Scientist: The target is a DUF4404 domain-containing protein from Gammaproteobacteria: MNTQILKNSREVLELILREKHDDIDSNTKLKVENLLNQINAELEGKTSSETTKRDILETFGVLLGVLNKGAKFVETILSILNP

The starting minibinder is: SSEAEKKKAKKAYKHRLRLIKEMVAKMKKILAAVKAKEAAEEAAQGGLSPSKKTGFKITRQLYRAKIILANQEDAEVKKALAAL

Co-folded model of the target and the binder:
Amino acid sequence: MNTQILKNSREVLELILREKHDDIDSNTKLKVENLLNQINAELEGKTSSETTKRDILETFGVLLGVLNKGAKFVETILSILNP
Amino acid sequence: SSEAEKKKAKKAYKHRLRLIKEMVAKMKKILAAVKAKEAAEEAAQGGLSPSKKTGFKITRQLYRAKIILANQEDAEVKKALAAL
């Protein structure tokens, strides 16, 4: 796993917890917090997990769905532009 | 046979590469549309509220990360295909 991808993922997850905590449910918040712990441990060299890539992709998919409108809205626009 | 299994694996890897390329192309179009939407709202409203700016930034960063990871999978699959 590329260190820059881990750092970029951490940045956006921290931004969500800081600025959008009221827009996510407790289960999603826990998922974000657990993933942040996993990313930090990997960046510090304490662990290396083969599941981190999948966990990032899964969590990011959940966040796009929960934070909502942006992902659905963009898909609607893309459908119009690309009939 | 071993040759039949290799041929099956080759077809599966090629199919997976096609799917990854289509997914990346779709996500790049979505990211471009998000950027265009952000610019249009900023122009129409004389700026964006901090909450809207953060929402657009989060959406852009989430899609950028997904594109990067998909491109890494593409490279891994190409490597596996070449080893056959």

Every structure and effect on binding here is a model's prediction, with no assay behind it.

How does E73D, in the binder's second helix, fare?

Colleague: It ranks far lower than the start. Binder E73 only grazes target K53. The shorter aspartate may hold its charge too far from that lysine, but so faint a contact hardly explains the drop.

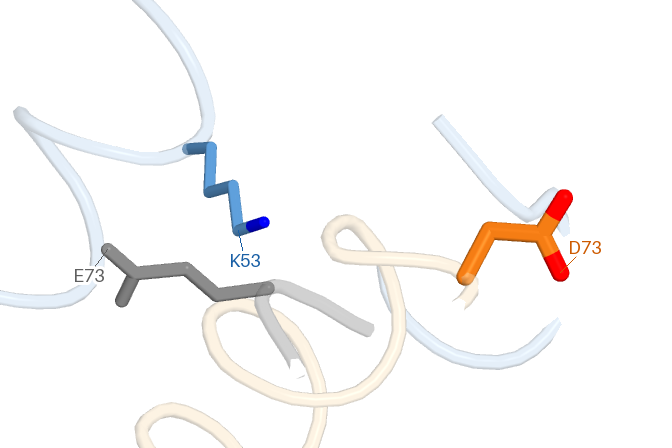
E73D overlaid on the earlier pose, with the old side chain gray, the new one orange and target K53 blue. In every panel, a dashed line is a polar contact in that particular model; the text counts only contacts that most of the models share.

Scientist: What about I58W, on the same helix?

Colleague: It is predicted to impair binding severely. The isoleucine nestles among target V12, L15, I16 and K20, whereas the mutant cannot be placed reliably. Tryptophan is probably too bulky for that spot.

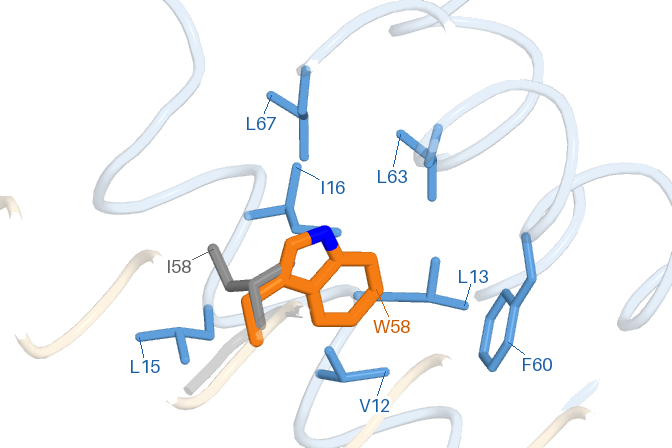
I58W on the earlier pose, with target V12, L15, I16 and F60.

Scientist: And K66W, further along?

Colleague: That mutant is inferior by the score. The lysine lies against target L57 and L64, presumably through its hydrocarbon stem. With tryptophan the pose becomes uncertain, perhaps because a broad, rigid ring fits poorly there.

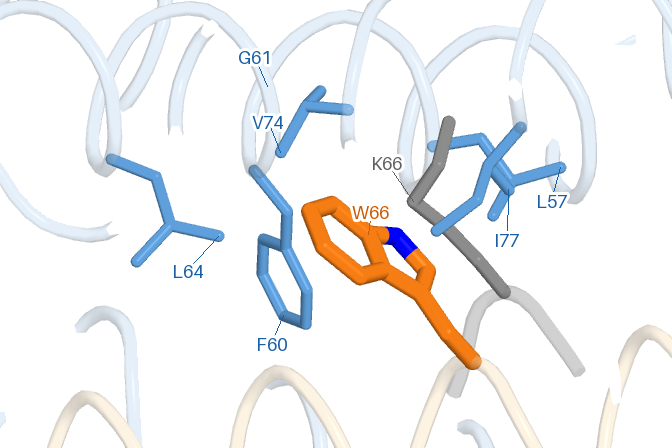
K66W with target L57, F60, G61 and L64.

Scientist: Suppose K66G comes together with L69K.

Colleague: The pair is far less likely to bind, by the model. Binder L69 sits among target M1, I5, K53, I56 and L57, and the mutant has no dependable pose. Lysine brings charge into a largely nonpolar patch, while glycine may loosen the helix. Either could be responsible.

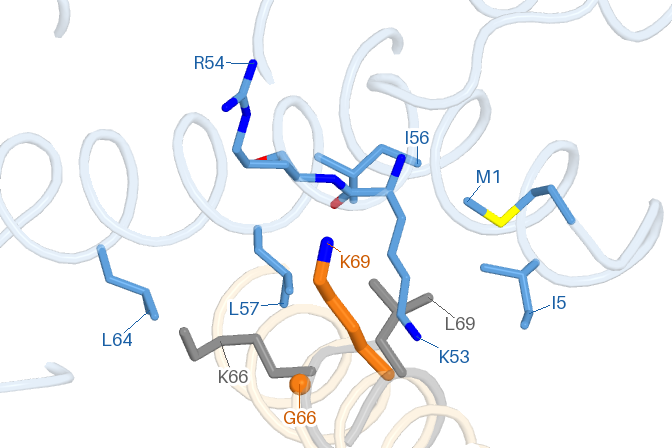
K66G and L69K on the earlier pose, with target M1, I5, K53, I56, L57 and L64.

Scientist: What does I30K do in the binder's first helix?

Colleague: It ranks lower. The isoleucine makes a hydrophobic contact with target L78, which a charged side chain probably serves less well. The mutant's placement is unclear.

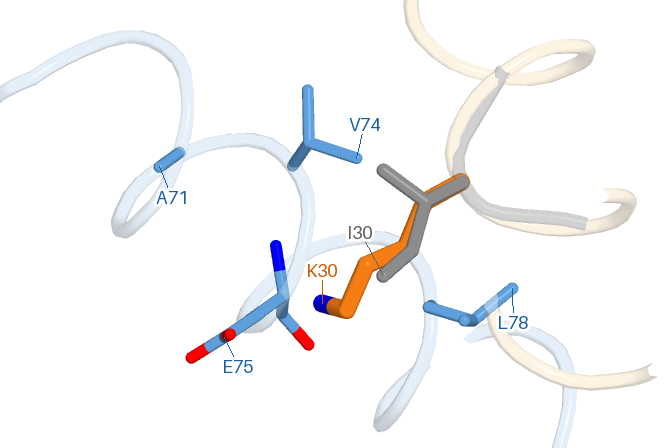
I30K on the earlier pose, with target V74, E75 and L78.

Scientist: Back on the second helix, how about I58F?

Colleague: It is far inferior by the score, and the start remains the incumbent. No trustworthy arrangement replaces isoleucine's fit against target V12, L15 and I16. Both aromatics fare badly, suggesting that shape matters here as well as hydrophobicity.

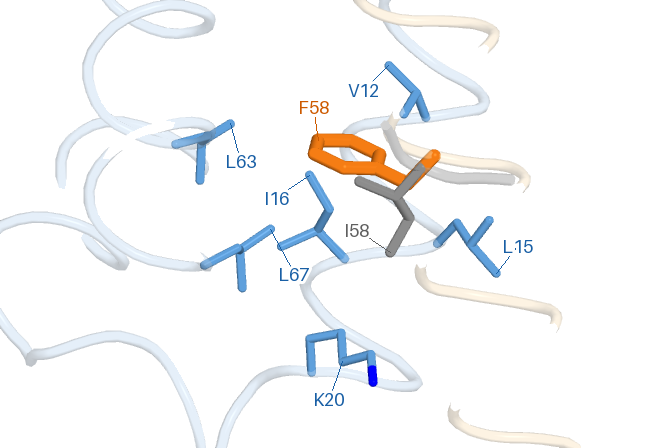
I58F on the earlier pose, with target V12, L15, I16 and K20.

Scientist: And Q61M, one turn along?

Colleague: It is predicted to improve binding and becomes the incumbent. Glutamine touches target V12; methionine keeps that contact and also lies against target E11. A flexible, nonpolar chain plausibly suits the valine and the glutamate's stem better than an amide does.

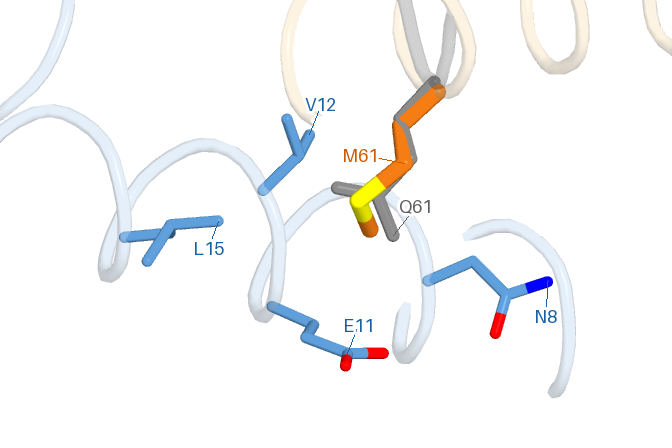
Q61M with target N8, E11, V12 and L15.

Scientist: With M61 in place, what comes of K26W in the first helix?

Colleague: It ranks far below the incumbent. The lysine rests on target L81, but the tryptophan mutant finds no convincing pose. The ring may be too large, or the lost charge may matter.

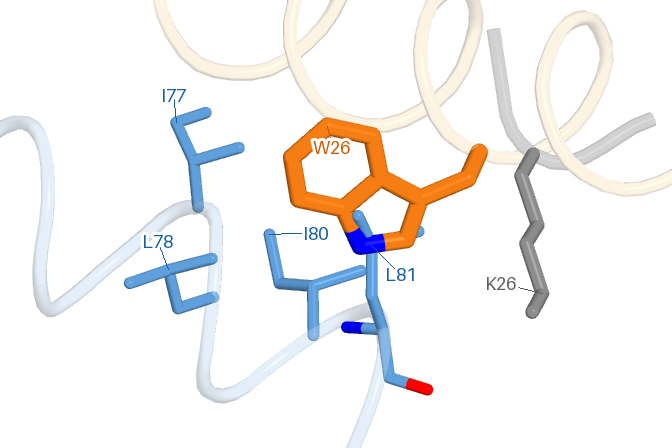
K26W on the earlier pose, with target I77, L78, I80 and L81.

Scientist: What if the new methionine changes, as M61T?

Colleague: That is predicted to impair binding greatly. Threonine still meets target V12 but loses E11, and binder K66 loses target L64. The short, branched side chain seems to lack methionine's reach, and it is also less suited to a helix. M61 stays.

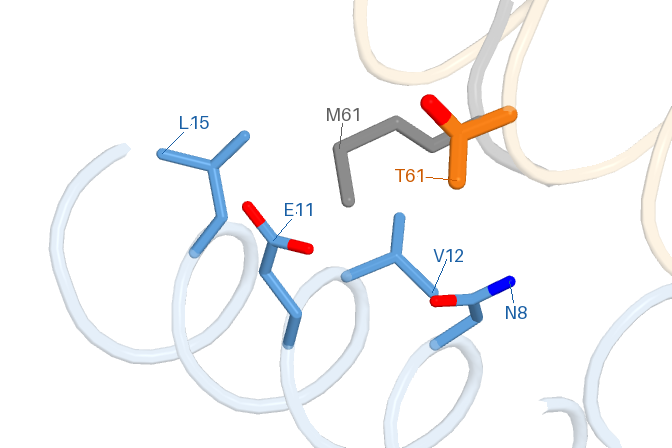
M61T with target N8, E11, V12 and L15.

Scientist: How does K10I, early in the first helix, compare?

Colleague: It ranks about level and is not kept. Neither side chain touches the target consistently. Elsewhere, binder I30, T59 and Y63 gain contacts with target I80, L64 and I77, respectively. Meanwhile, binder T59 loses its hydrogen bond to target N68, and binder K66 leaves target L64. These shifts may cancel out.

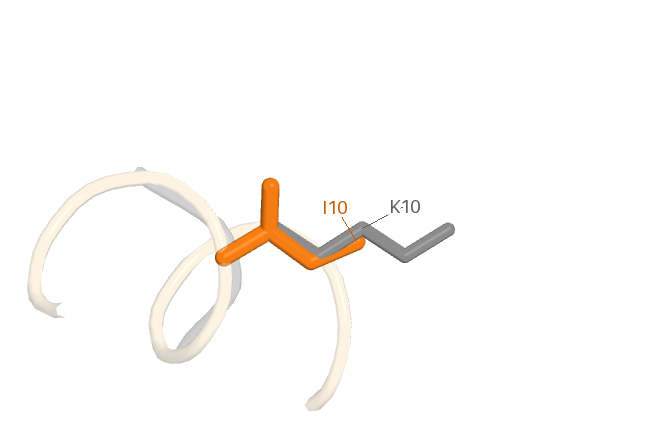
K10I, with no target residue near enough to draw.

Scientist: What about reversing a charge with K66E?

Colleague: By the model, binding becomes far less likely. In the incumbent, the lysine lies across target L57, F60 and L64; the mutant has no reliable placement. Glutamate carries its charge on a shorter stem, which may force it against this nonpolar surface.

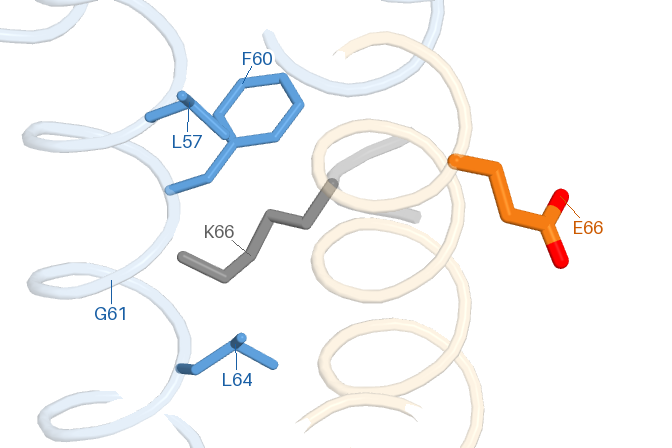
K66E on the earlier pose, with target L57, F60, G61 and L64.

Scientist: And T54E with I68L, both in the second helix?

Colleague: Together they rank far lower. Binder T54 meets target L15 and E19, and binder I68 meets target I5, but the mutant's pose is unresolved. The new glutamate could repel E19, or leucine could fit I5 poorly. Their effects cannot be separated.

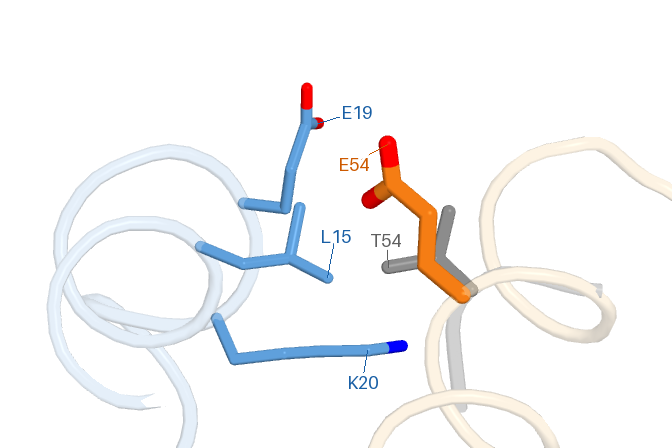
T54E on the earlier pose, with target L15, E19 and K20.

Scientist: Where does Q72F, further down that helix, land?

Colleague: It is much inferior by the score. The glutamine only brushes target N2 and K53, and no clear complex emerges with phenylalanine. An aromatic ring may be unwelcome at this polar edge, though the contacts leave the size of the loss unexplained.

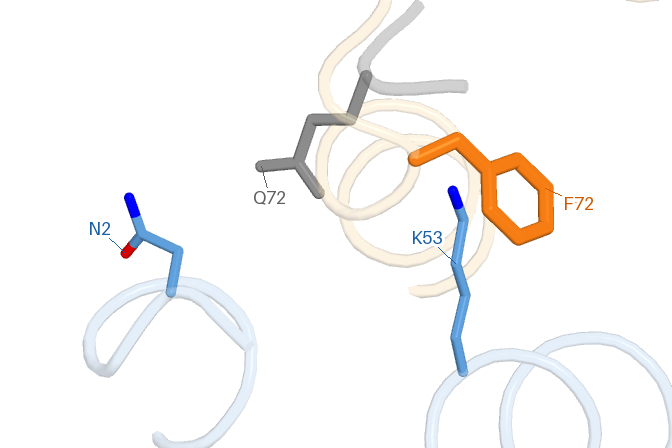
Q72F on the earlier pose, with target N2 and K53.

Scientist: Take one mutation in each helix, I30F and A65I.

Colleague: The pair is predicted to improve binding greatly, and both join M61 in the incumbent. Binder A65 touches target F60, while isoleucine reaches target N8 as well, possibly filling spare room. Binder I30 meets target I77 and L81 beforehand, but F30 has no consistent partner here.

Elsewhere, binder K66 gains a hydrogen bond to the backbone of target L57, binder E73 forms a salt bridge with target K53, and binder S51 loses its hydrogen bonding to target K20. Neither mutation appears alone, so the credit belongs to the pair.

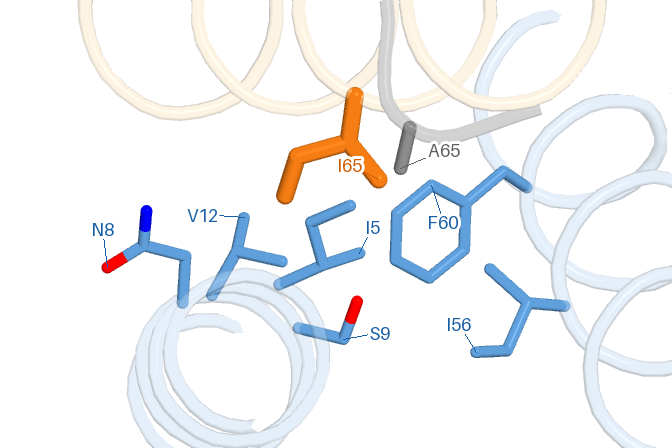
A65I with target I5, N8, V12 and F60.

Scientist: On that background, what does M23L do?

Colleague: It is predicted to leave binding about unchanged, so the incumbent keeps methionine. Neither residue at this first-helix position holds a steady contact with the target in this comparison, which may be why the swap matters little.

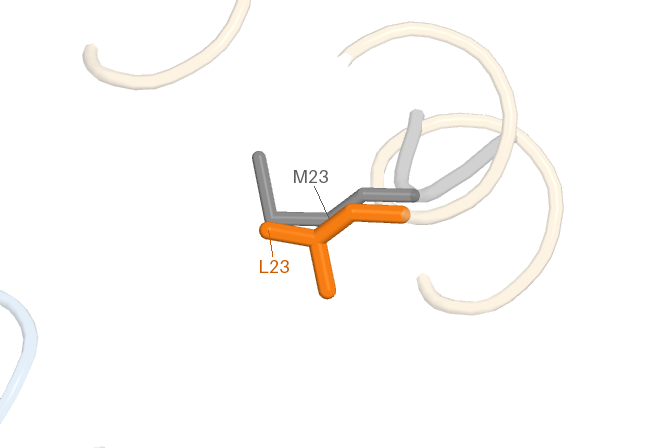
M23L, with the old binder laid onto the new pose and no target residue near enough to draw.

Scientist: How about L62F plus A70Y in the second helix?

Colleague: That mutant ranks far lower. Binder L62 is surrounded by target V12, I16, F60, L63 and L64, whereas binder A70 just skims target L57. With both enlarged, the pose is uncertain. Crowding around position 62 is plausible, but the tyrosine may contribute too.

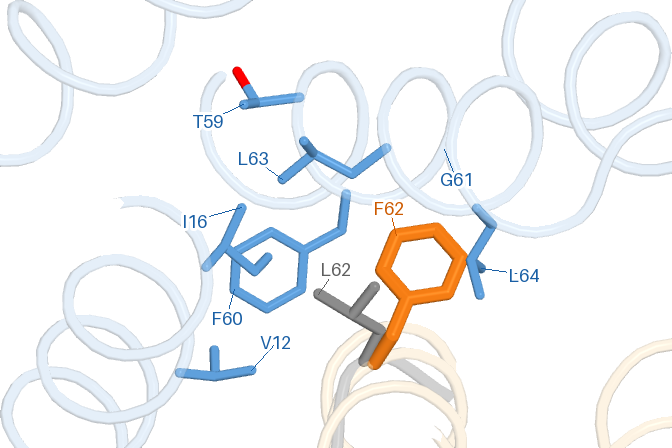
L62F on the earlier pose, with target V12, I16, F60, L63 and L64.

Scientist: And K66A?

Colleague: It is superior by the score and is kept. Alanine gives up lysine's hydrogen bond to the backbone of target L57 and its contact with L64, and only grazes L57 and F60. Binder T54 also loses target L15.

The first helix gains, however: binder R16 hydrogen-bonds to the backbone of target I80 and touches P83, while binder I20 meets target I80. A small, uncharged, helix-friendly residue may let the binder settle in a way that tryptophan and glutamate do not, although those mutations sit on earlier backgrounds.

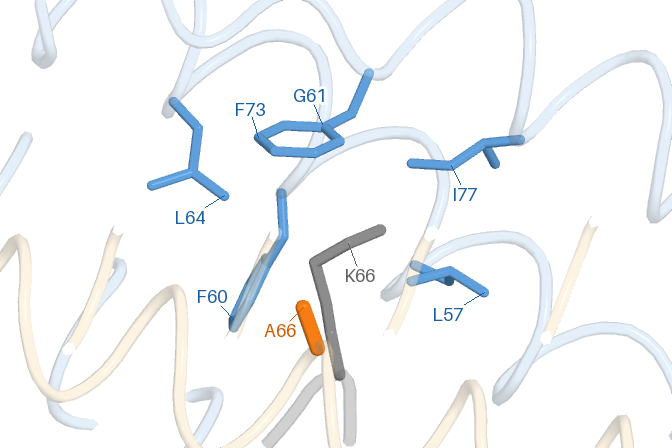
K66A with target L57, F60, L64 and F73.

Scientist: Which design is best overall?

Colleague: The one carrying I30F, Q61M, A65I and K66A, which ranks far higher than the start and has a confidently predicted interface: SSEAEKKKAKKAYKHRLRLIKEMVAKMKKFLAAVKAKEAAEEAAQGGLSPSKKTGFKITRMLYRIAIILANQEDAEVKKALAAL

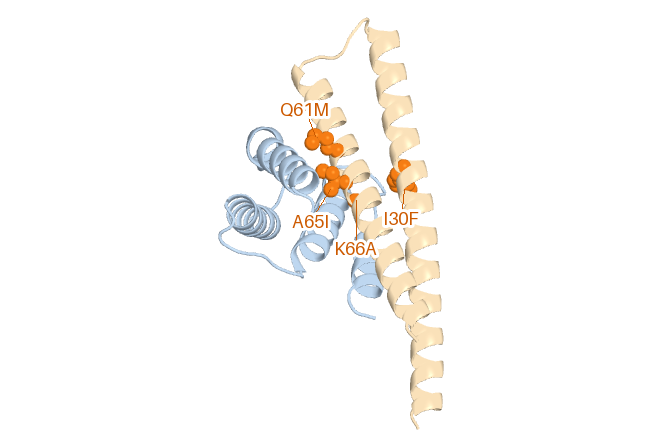
The whole final complex, with the target pale blue, the binder pale orange and side chains that differ from the start as orange spheres.

Scientist: So what does this target want from a binder?

Colleague: The predictions favor a mostly aliphatic face on the second helix. Binder I58 and L62 fit against target V12 and I16, while the long, nonpolar M61 covers target E11 and V12. Binder I65, supported only in combination with F30, meets target N8 and F60, and binder L69 sits by target I56 and L57. At binder position 66, alanine fares best of the residues tried.

On the first helix of the final model, the hydrophobic L19, I20, M23, M27 and F30 cover the target's surface around F73 and I80. Complementary charges border the core: binder K57 pairs with target E11, binder E73 with target K53 and R54, and binder E76 with target K53.

In the binder, the predictions argue against aromatics at 58, tryptophan at 26 or 66, glutamate at 66, lysine at 30, threonine at 61, phenylalanine at 72 and aspartate at 73. They also disfavor the pairs K66G with L69K, T54E with I68L, and L62F with A70Y. Overall, they favor nonpolar side chains sized to each site, with matching charges at the edges.